Mutating a nanobody against a tail assembly chaperone

The starting design was a 114-residue nanobody set against several helices and a loop of a tail assembly chaperone. All structures and binding effects described here came from computation rather than measurement.

Target sequence (possibly one domain of the protein): MTFEVPASQASIKQNQFEFKIPGERKGRSLPKMEFLPLGIRNRMAQAAKPLQAAEEAGRKPSDDELEAMGQVQLDLLERYSPGVTDALDETQLSALLVAWQEASGISVGE

Starting nanobody: QVQLVESGGGLVQAGGSLRLSCAASGSISSYFAMGWYRQAPGKQRELVAAIFYSGKIYYADSVKGRFTLSRDNAKNTVYLQMNSLKPEDTAVYYCNVSRFRSYWGQGTQVTVSS

A model of the two together, with the target as the first chain:
């Protein structure tokens, strides 16, 4: 007998964030951030720590710290929406990430 | 690439006011940090005021109570209201934003005469 892992709550439609890329007729979807796999959430948390430390110290984040978090976020977009990081520029990707965070009930600050 | 357009610098007498503006080409609500730094001749660039991811605002001790940082997300613009200006505030003021990397504006000169 093989143990079956229960279905993820991420697969439920209400737990998906839907979006459209300019020029595409079909929409795309991503799981809301609270339903991401634990290993992925842990990588996001680790990349966020230096940025949180910069804020606590009142210092500008370094480019290395920004790139580490940015790479985790881009990898996540590619995992669930292949090709999106090749289709959108930096400003469009930033707007997408904000919309995804907001749909996930996660405050962006201000 | 994020484009930054700074404006509002100039010459002002001590005790006067200036308002600096920095318009970004992208949405500023996603930035981990954004604000103003300044550099006087022969000195290192220093923080003047910054707003961070959580919405917390930091001010250099030398400007607290005189300078106010604010932002307008609809216009993708951050502002620095500088009141009660002193000659020691004379510097090039640089806008900085941080998202995927850090971007600097070209700088705007602020000169406060005695």

Residues are numbered sequentially along each chain, not by an antibody scheme. In CDR3, the binder's F100 lay among the target's G70, L74, E90, S94 and L97, while R99, S102 and Y103 hydrogen-bonded to target Q73, D63 and E90, respectively. In CDR1, F32 rested on target L51, L66 and M69. CDR2 covered the target's E55 to R59, and framework residues Y37 and W104 leaned on target K60.

Each variant was made from the running best and compared with it. Mutations always refer to the binder.

1. F100L changed the CDR3 phenylalanine that sat against target G70, L74, E90, S94 and L97. By the model, this variant was much less likely to bind, and it could not be placed reliably on the target. Leucine is hydrophobic too, so the site probably needed the size or flat face of an aromatic ring.

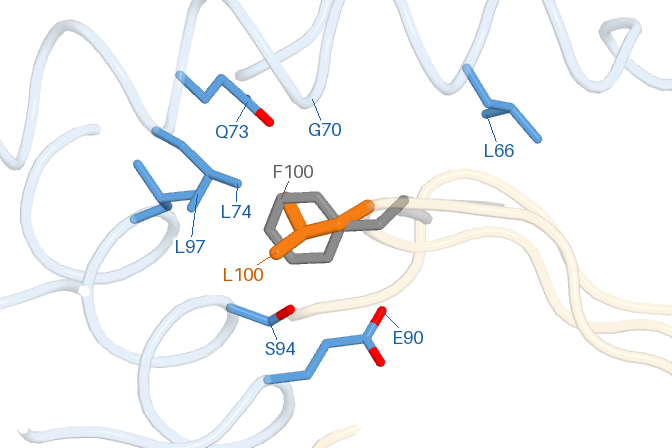
F100L near target G70, L74, E90 and L97, with the old side chain gray, the new one orange and target residues blue. Each close-up shows one of several predicted models, with close polar atoms joined by dashes; the discussion ignores those that don't recur across predictions.

2. K56R replaced a CDR2 lysine that only grazed target E55. The model rated it less likely to bind. The arginine kept the positive charge and brushed target E55 and E56, but these faint contacts did not explain the drop.

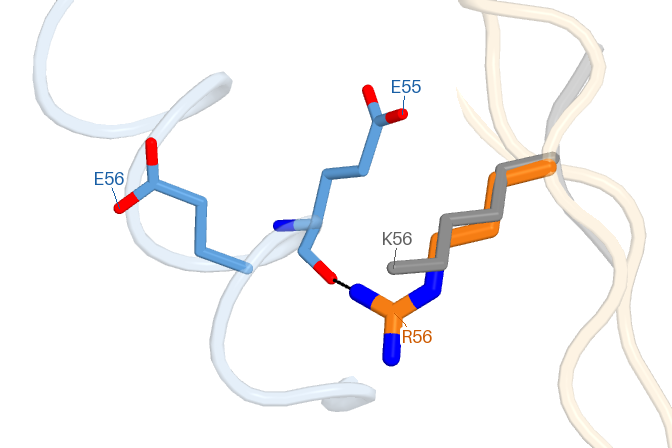
K56R beside target E55 and E56.

3. S29W put tryptophan in place of a CDR1 serine that hardly reached target V98. Binding became far less likely in the model, with no dependable pose. The serine had little contact to lose, so the bulky ring may have crowded the target helix or disturbed CDR1 itself.

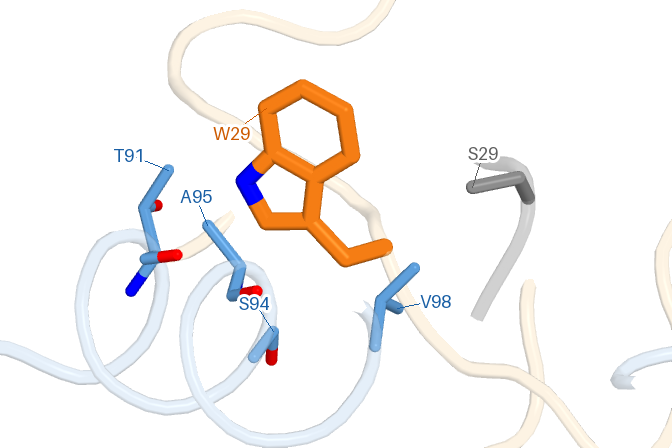
S29W laid onto the earlier design's pose, with target T91, S94, A95 and V98.

4. S29F+S102W changed that same serine near target V98 and the CDR3 serine whose backbone hydrogen-bonded to target D63. The pair was predicted to be much less likely to bind, and its placement was uncertain. Bulk at position 29 was a suspect after S29W, but either mutation could have been responsible.

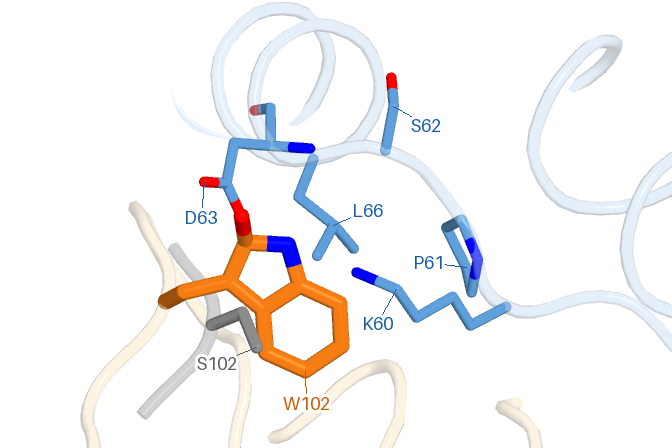
S102W alongside target K60, P61, D63 and L66.

5. S29R+S98F combined a mutation at the position skimming target V98 with one at the CDR3 serine tucked against target P61 and L66. The modelled chance of binding fell sharply, and no convincing complex emerged. Both new side chains were much larger than serine, which suggested crowding without showing where.

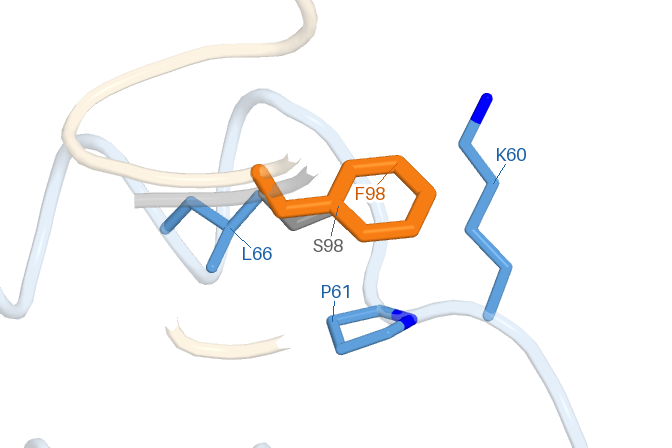
S98F next to target K60, P61 and L66.

6. G55R+R99L altered a CDR2 glycine with no consistent target contact and the CDR3 arginine that hydrogen-bonded to target Q73. This variant was far less likely to bind, according to the model. The nanobody shifted, leaving L99 against target E90, T91 and S94, and R55 just within reach of target V98, E102 and E110. Binder S30 picked up target S94, F32 traded target L51 and L66 for Q73, and A33 left target P61. Losing the arginine's hydrogen bond or the glycine's flexibility could have caused the move.

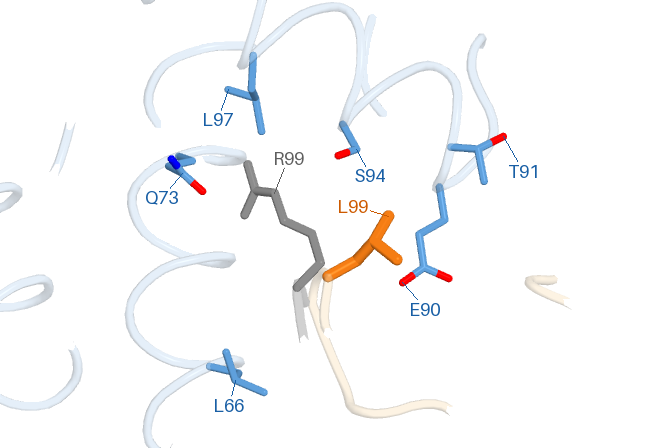
R99L with target Q73, E90, T91 and S94.

7. F100Q swapped the ring lying between target G70, L74 and L97 for a polar amide. The model judged binding much less likely and settled on no trustworthy pose. Together with F100L, this suggested that a smaller, flexible side chain, whether polar or greasy, could not stand in for the ring.

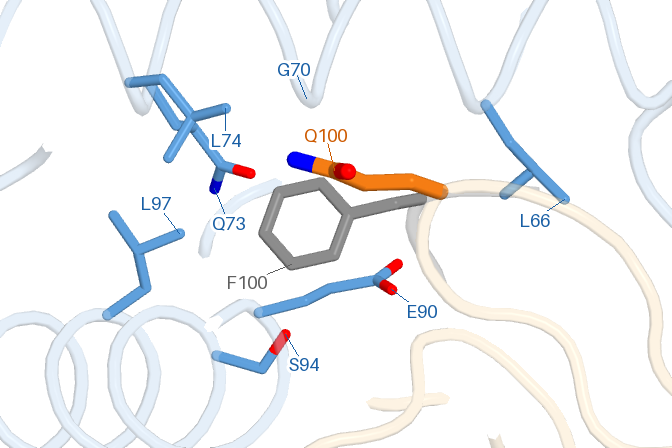
F100Q among target G70, L74, E90, S94 and L97.

8. Y58N+S102V changed a CDR2 tyrosine that lay against target E55 and G58 and hydrogen-bonded to the backbone of E55 and E56, along with the serine at target D63. The predicted likelihood of binding dropped a long way, and the docking was unclear. Asparagine may have been too short to do the tyrosine's job, or valine may have suited the acidic neighbor poorly. The effects could not be separated.

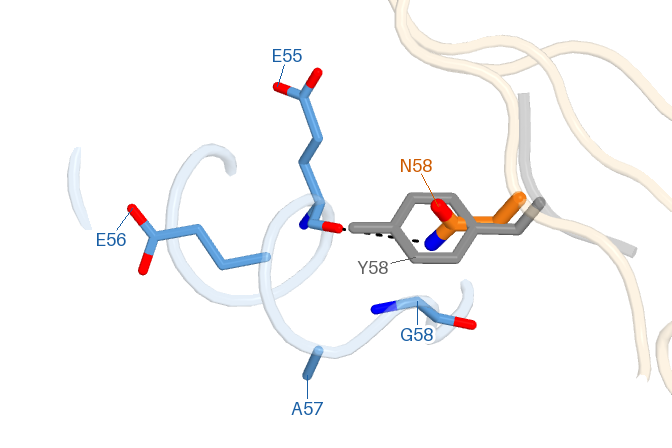
Y58N near target E55, E56, A57 and G58.

9. S102N on its own replaced the CDR3 serine that held target D63 through its backbone. By the model, the variant was more likely to bind, and it became the running best. N102 kept that backbone bond, added hydrogen bonds to target D63 and the backbone of P61, and rested against target K60. The amide probably had the reach and the hydrogen-bond donors to engage a loop rich in acceptors.

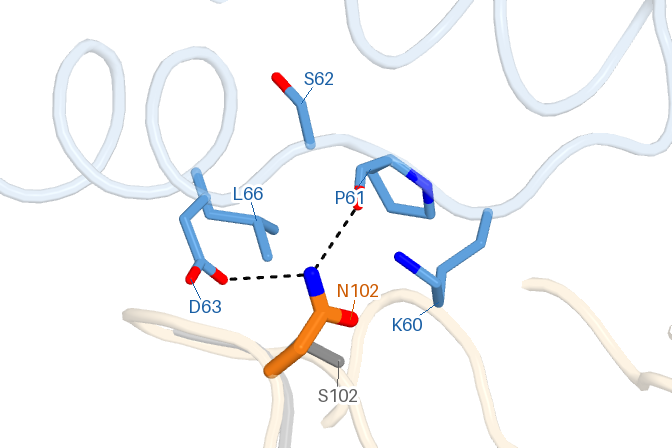
S102N with target K60, P61, S62 and D63.

10. F100W enlarged the ring that, in the running best, contacted target G70, L74, E90 and L97. The model found this variant more likely to bind, so it was carried forward along with S102N. W100 retained those contacts, reached target L93, and hydrogen-bonded to target S94 and the backbone of E90. The indole seemed to suit a site with leucine walls and a polar edge, offering both a broader surface and an NH donor.

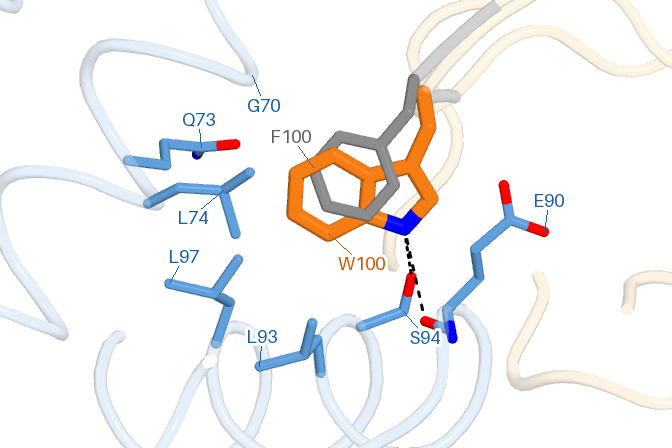
F100W among target G70, L74, E90, L93, S94 and L97.

11. S54N lengthened the CDR2 serine that hydrogen-bonded to target E55. Binding was computed to be much less likely, with no well-defined pose. The same substitution had helped at position 102, but here the short hydroxyl may have met the glutamate at a distance and angle that an amide could not match.

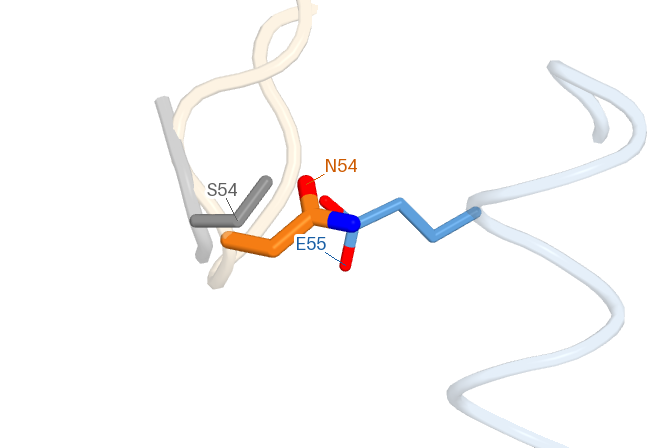
S54N laid onto the earlier design's pose, next to target E55.

12. S98Q replaced the small CDR3 side chain nestled against target P61 and L66. It was far less likely to bind by the model, which could not position it with any certainty. With only this position changed, limited room was a plausible explanation, and one that also fitted the earlier variant containing S98F.

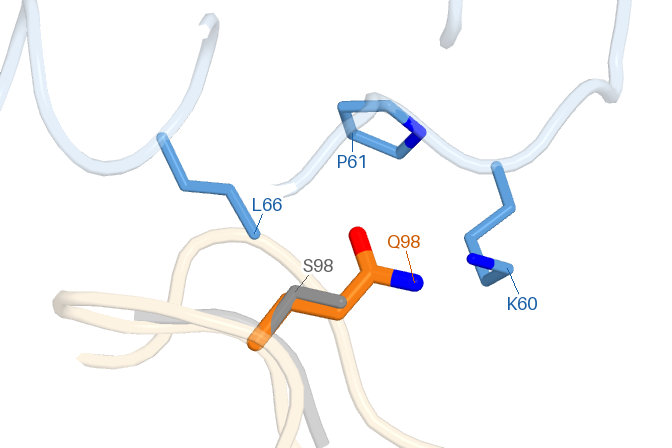
S98Q beside target K60, P61 and L66.

13. F32P put proline in place of the CDR1 ring resting on target L51, L66 and M69. The model made this one much less likely to bind. P32 had no lasting contact with the target. Binder A33 and S98 lost target P61 and F52 lost target R59, while S30 and R99 gained contacts with target S94. Removing the ring and constraining the backbone probably loosened this whole side of the interface.

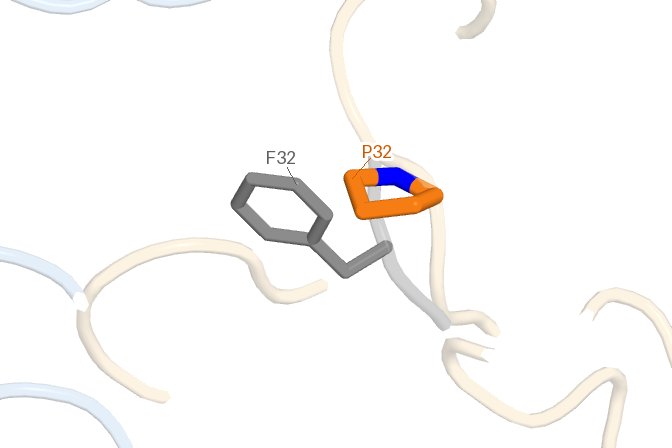
F32P with the old binder laid onto the new pose, where no target residue is close enough to be drawn.

14. R99I exchanged the arginine bonded to target Q73 for a branched hydrophobic residue. Its predicted chance of binding was far lower, and no reliable arrangement was found. Isoleucine's side chain cannot hydrogen-bond, and it is shorter and uncharged. The result suggested that R99L could have accounted for the loss in variant 6.

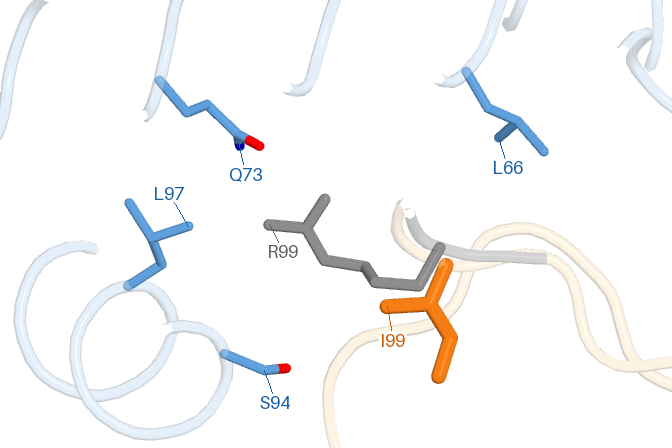
R99I near target L66, Q73, S94 and L97.

15. F32Y+F52Y added hydroxyls to the CDR1 ring on target L51, L66 and M69 and the CDR2 ring on target E55, G58 and R59. The pair was more likely to bind in the model and joined S102N and F100W in the running best. Y32 kept target L51 and L66, gave up M69, and hydrogen-bonded to Q73. Y52 kept its packing and bonded to the backbone of target G58 and R59. The backbone of binder Q1 also gained a bond to target E90. Each tyrosine apparently found polar partners while preserving ring contact, though neither could be credited alone.

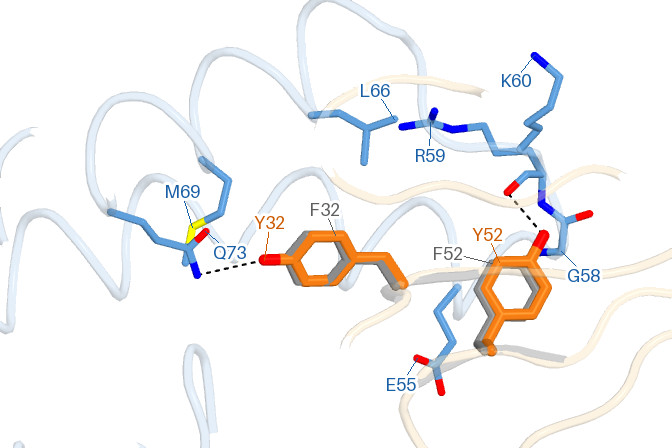
F52Y and F32Y with target E55, G58, R59, L66, M69 and Q73.

16. R99Y tried an aromatic residue in place of the arginine that bonded to target Q73. Modelled binding became less likely. Y99 instead lay against target S94 and hydrogen-bonded to it, while binder W100 lost its bond to the target's E90 backbone and A33 lost target P61. As with leucine and isoleucine, the replacement seemed unable to reproduce arginine's long reach to Q73.

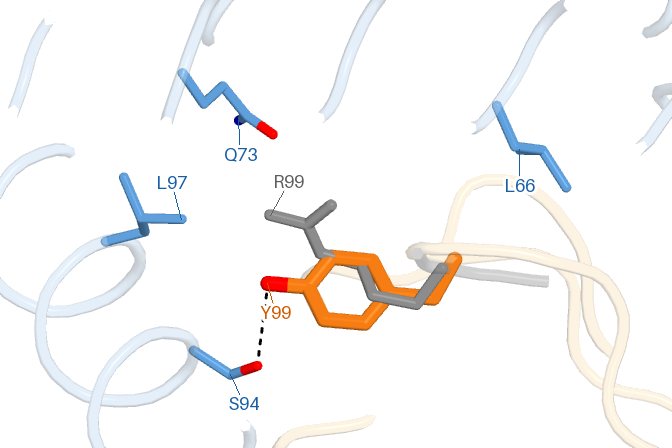
R99Y alongside target Q73, S94 and L97.

17. S98D placed a negative charge at the serine touching target P61 and L66. The model considered the variant less likely to bind. D98 kept target L66 and formed a salt bridge with target K60, and binder A33 and L47 gained contacts on that loop. However, both D98 and A33 were off target P61, Y52 lost its bond to the target's G58 backbone, and Q1 lost target E90. The salt bridge apparently did not repay the rearrangement, again suggesting that serine's small size mattered.

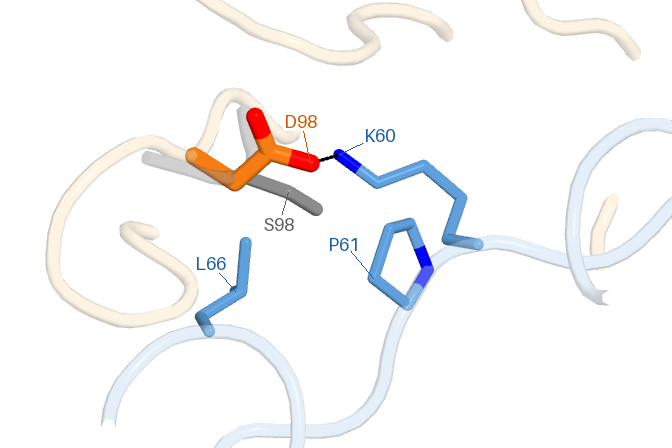
S98D with target K60, P61 and L66.

The best design overall was variant 15, carrying F32Y+F52Y+F100W+S102N. By the model, it was far more likely to bind than the start, and its interface was predicted with confidence. Among its unmutated residues, Y53 hydrogen-bonded to target Q101, and K56 and R101 formed salt bridges with target E56 and E90, respectively.

Final nanobody: QVQLVESGGGLVQAGGSLRLSCAASGSISSYYAMGWYRQAPGKQRELVAAIYYSGKIYYADSVKGRFTLSRDNAKNTVYLQMNSLKPEDTAVYYCNVSRWRNYWGQGTQVTVSS

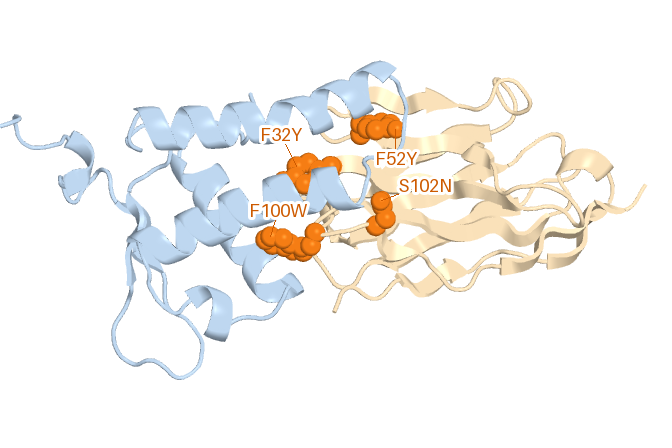
The whole final complex, with the target pale blue, the binder pale orange and the side chains that differ from the start shown as orange spheres.

For this target, the predictions favored aromatic rings that could both pack and hydrogen-bond. The clearest case was tryptophan at binder position 100, against target L74, L93 and L97 and bonded to E90 and S94. Tyrosines at 32 and 52 were favored as a pair, one bridging the target's L51 and L66 patch to Q73 and the other gripping the backbone of G58 and R59. Binder Y58 made similar contacts near target E55, although it was never mutated alone.

At the polar contacts, the predictions favored side chains of the appropriate length: asparagine at 102 for target P61 and D63, arginine at 99 for target Q73, and serine at 54 for target E55. Serine was also preferred at 98, against target P61 and L66, and lysine over arginine at 56. They argued against bulk at 29, larger residues at 98, leucine or glutamine at 100, proline at 32, and hydrophobic or aromatic replacements at 99. A new hydrogen bond or salt bridge was not enough when established contacts elsewhere were lost.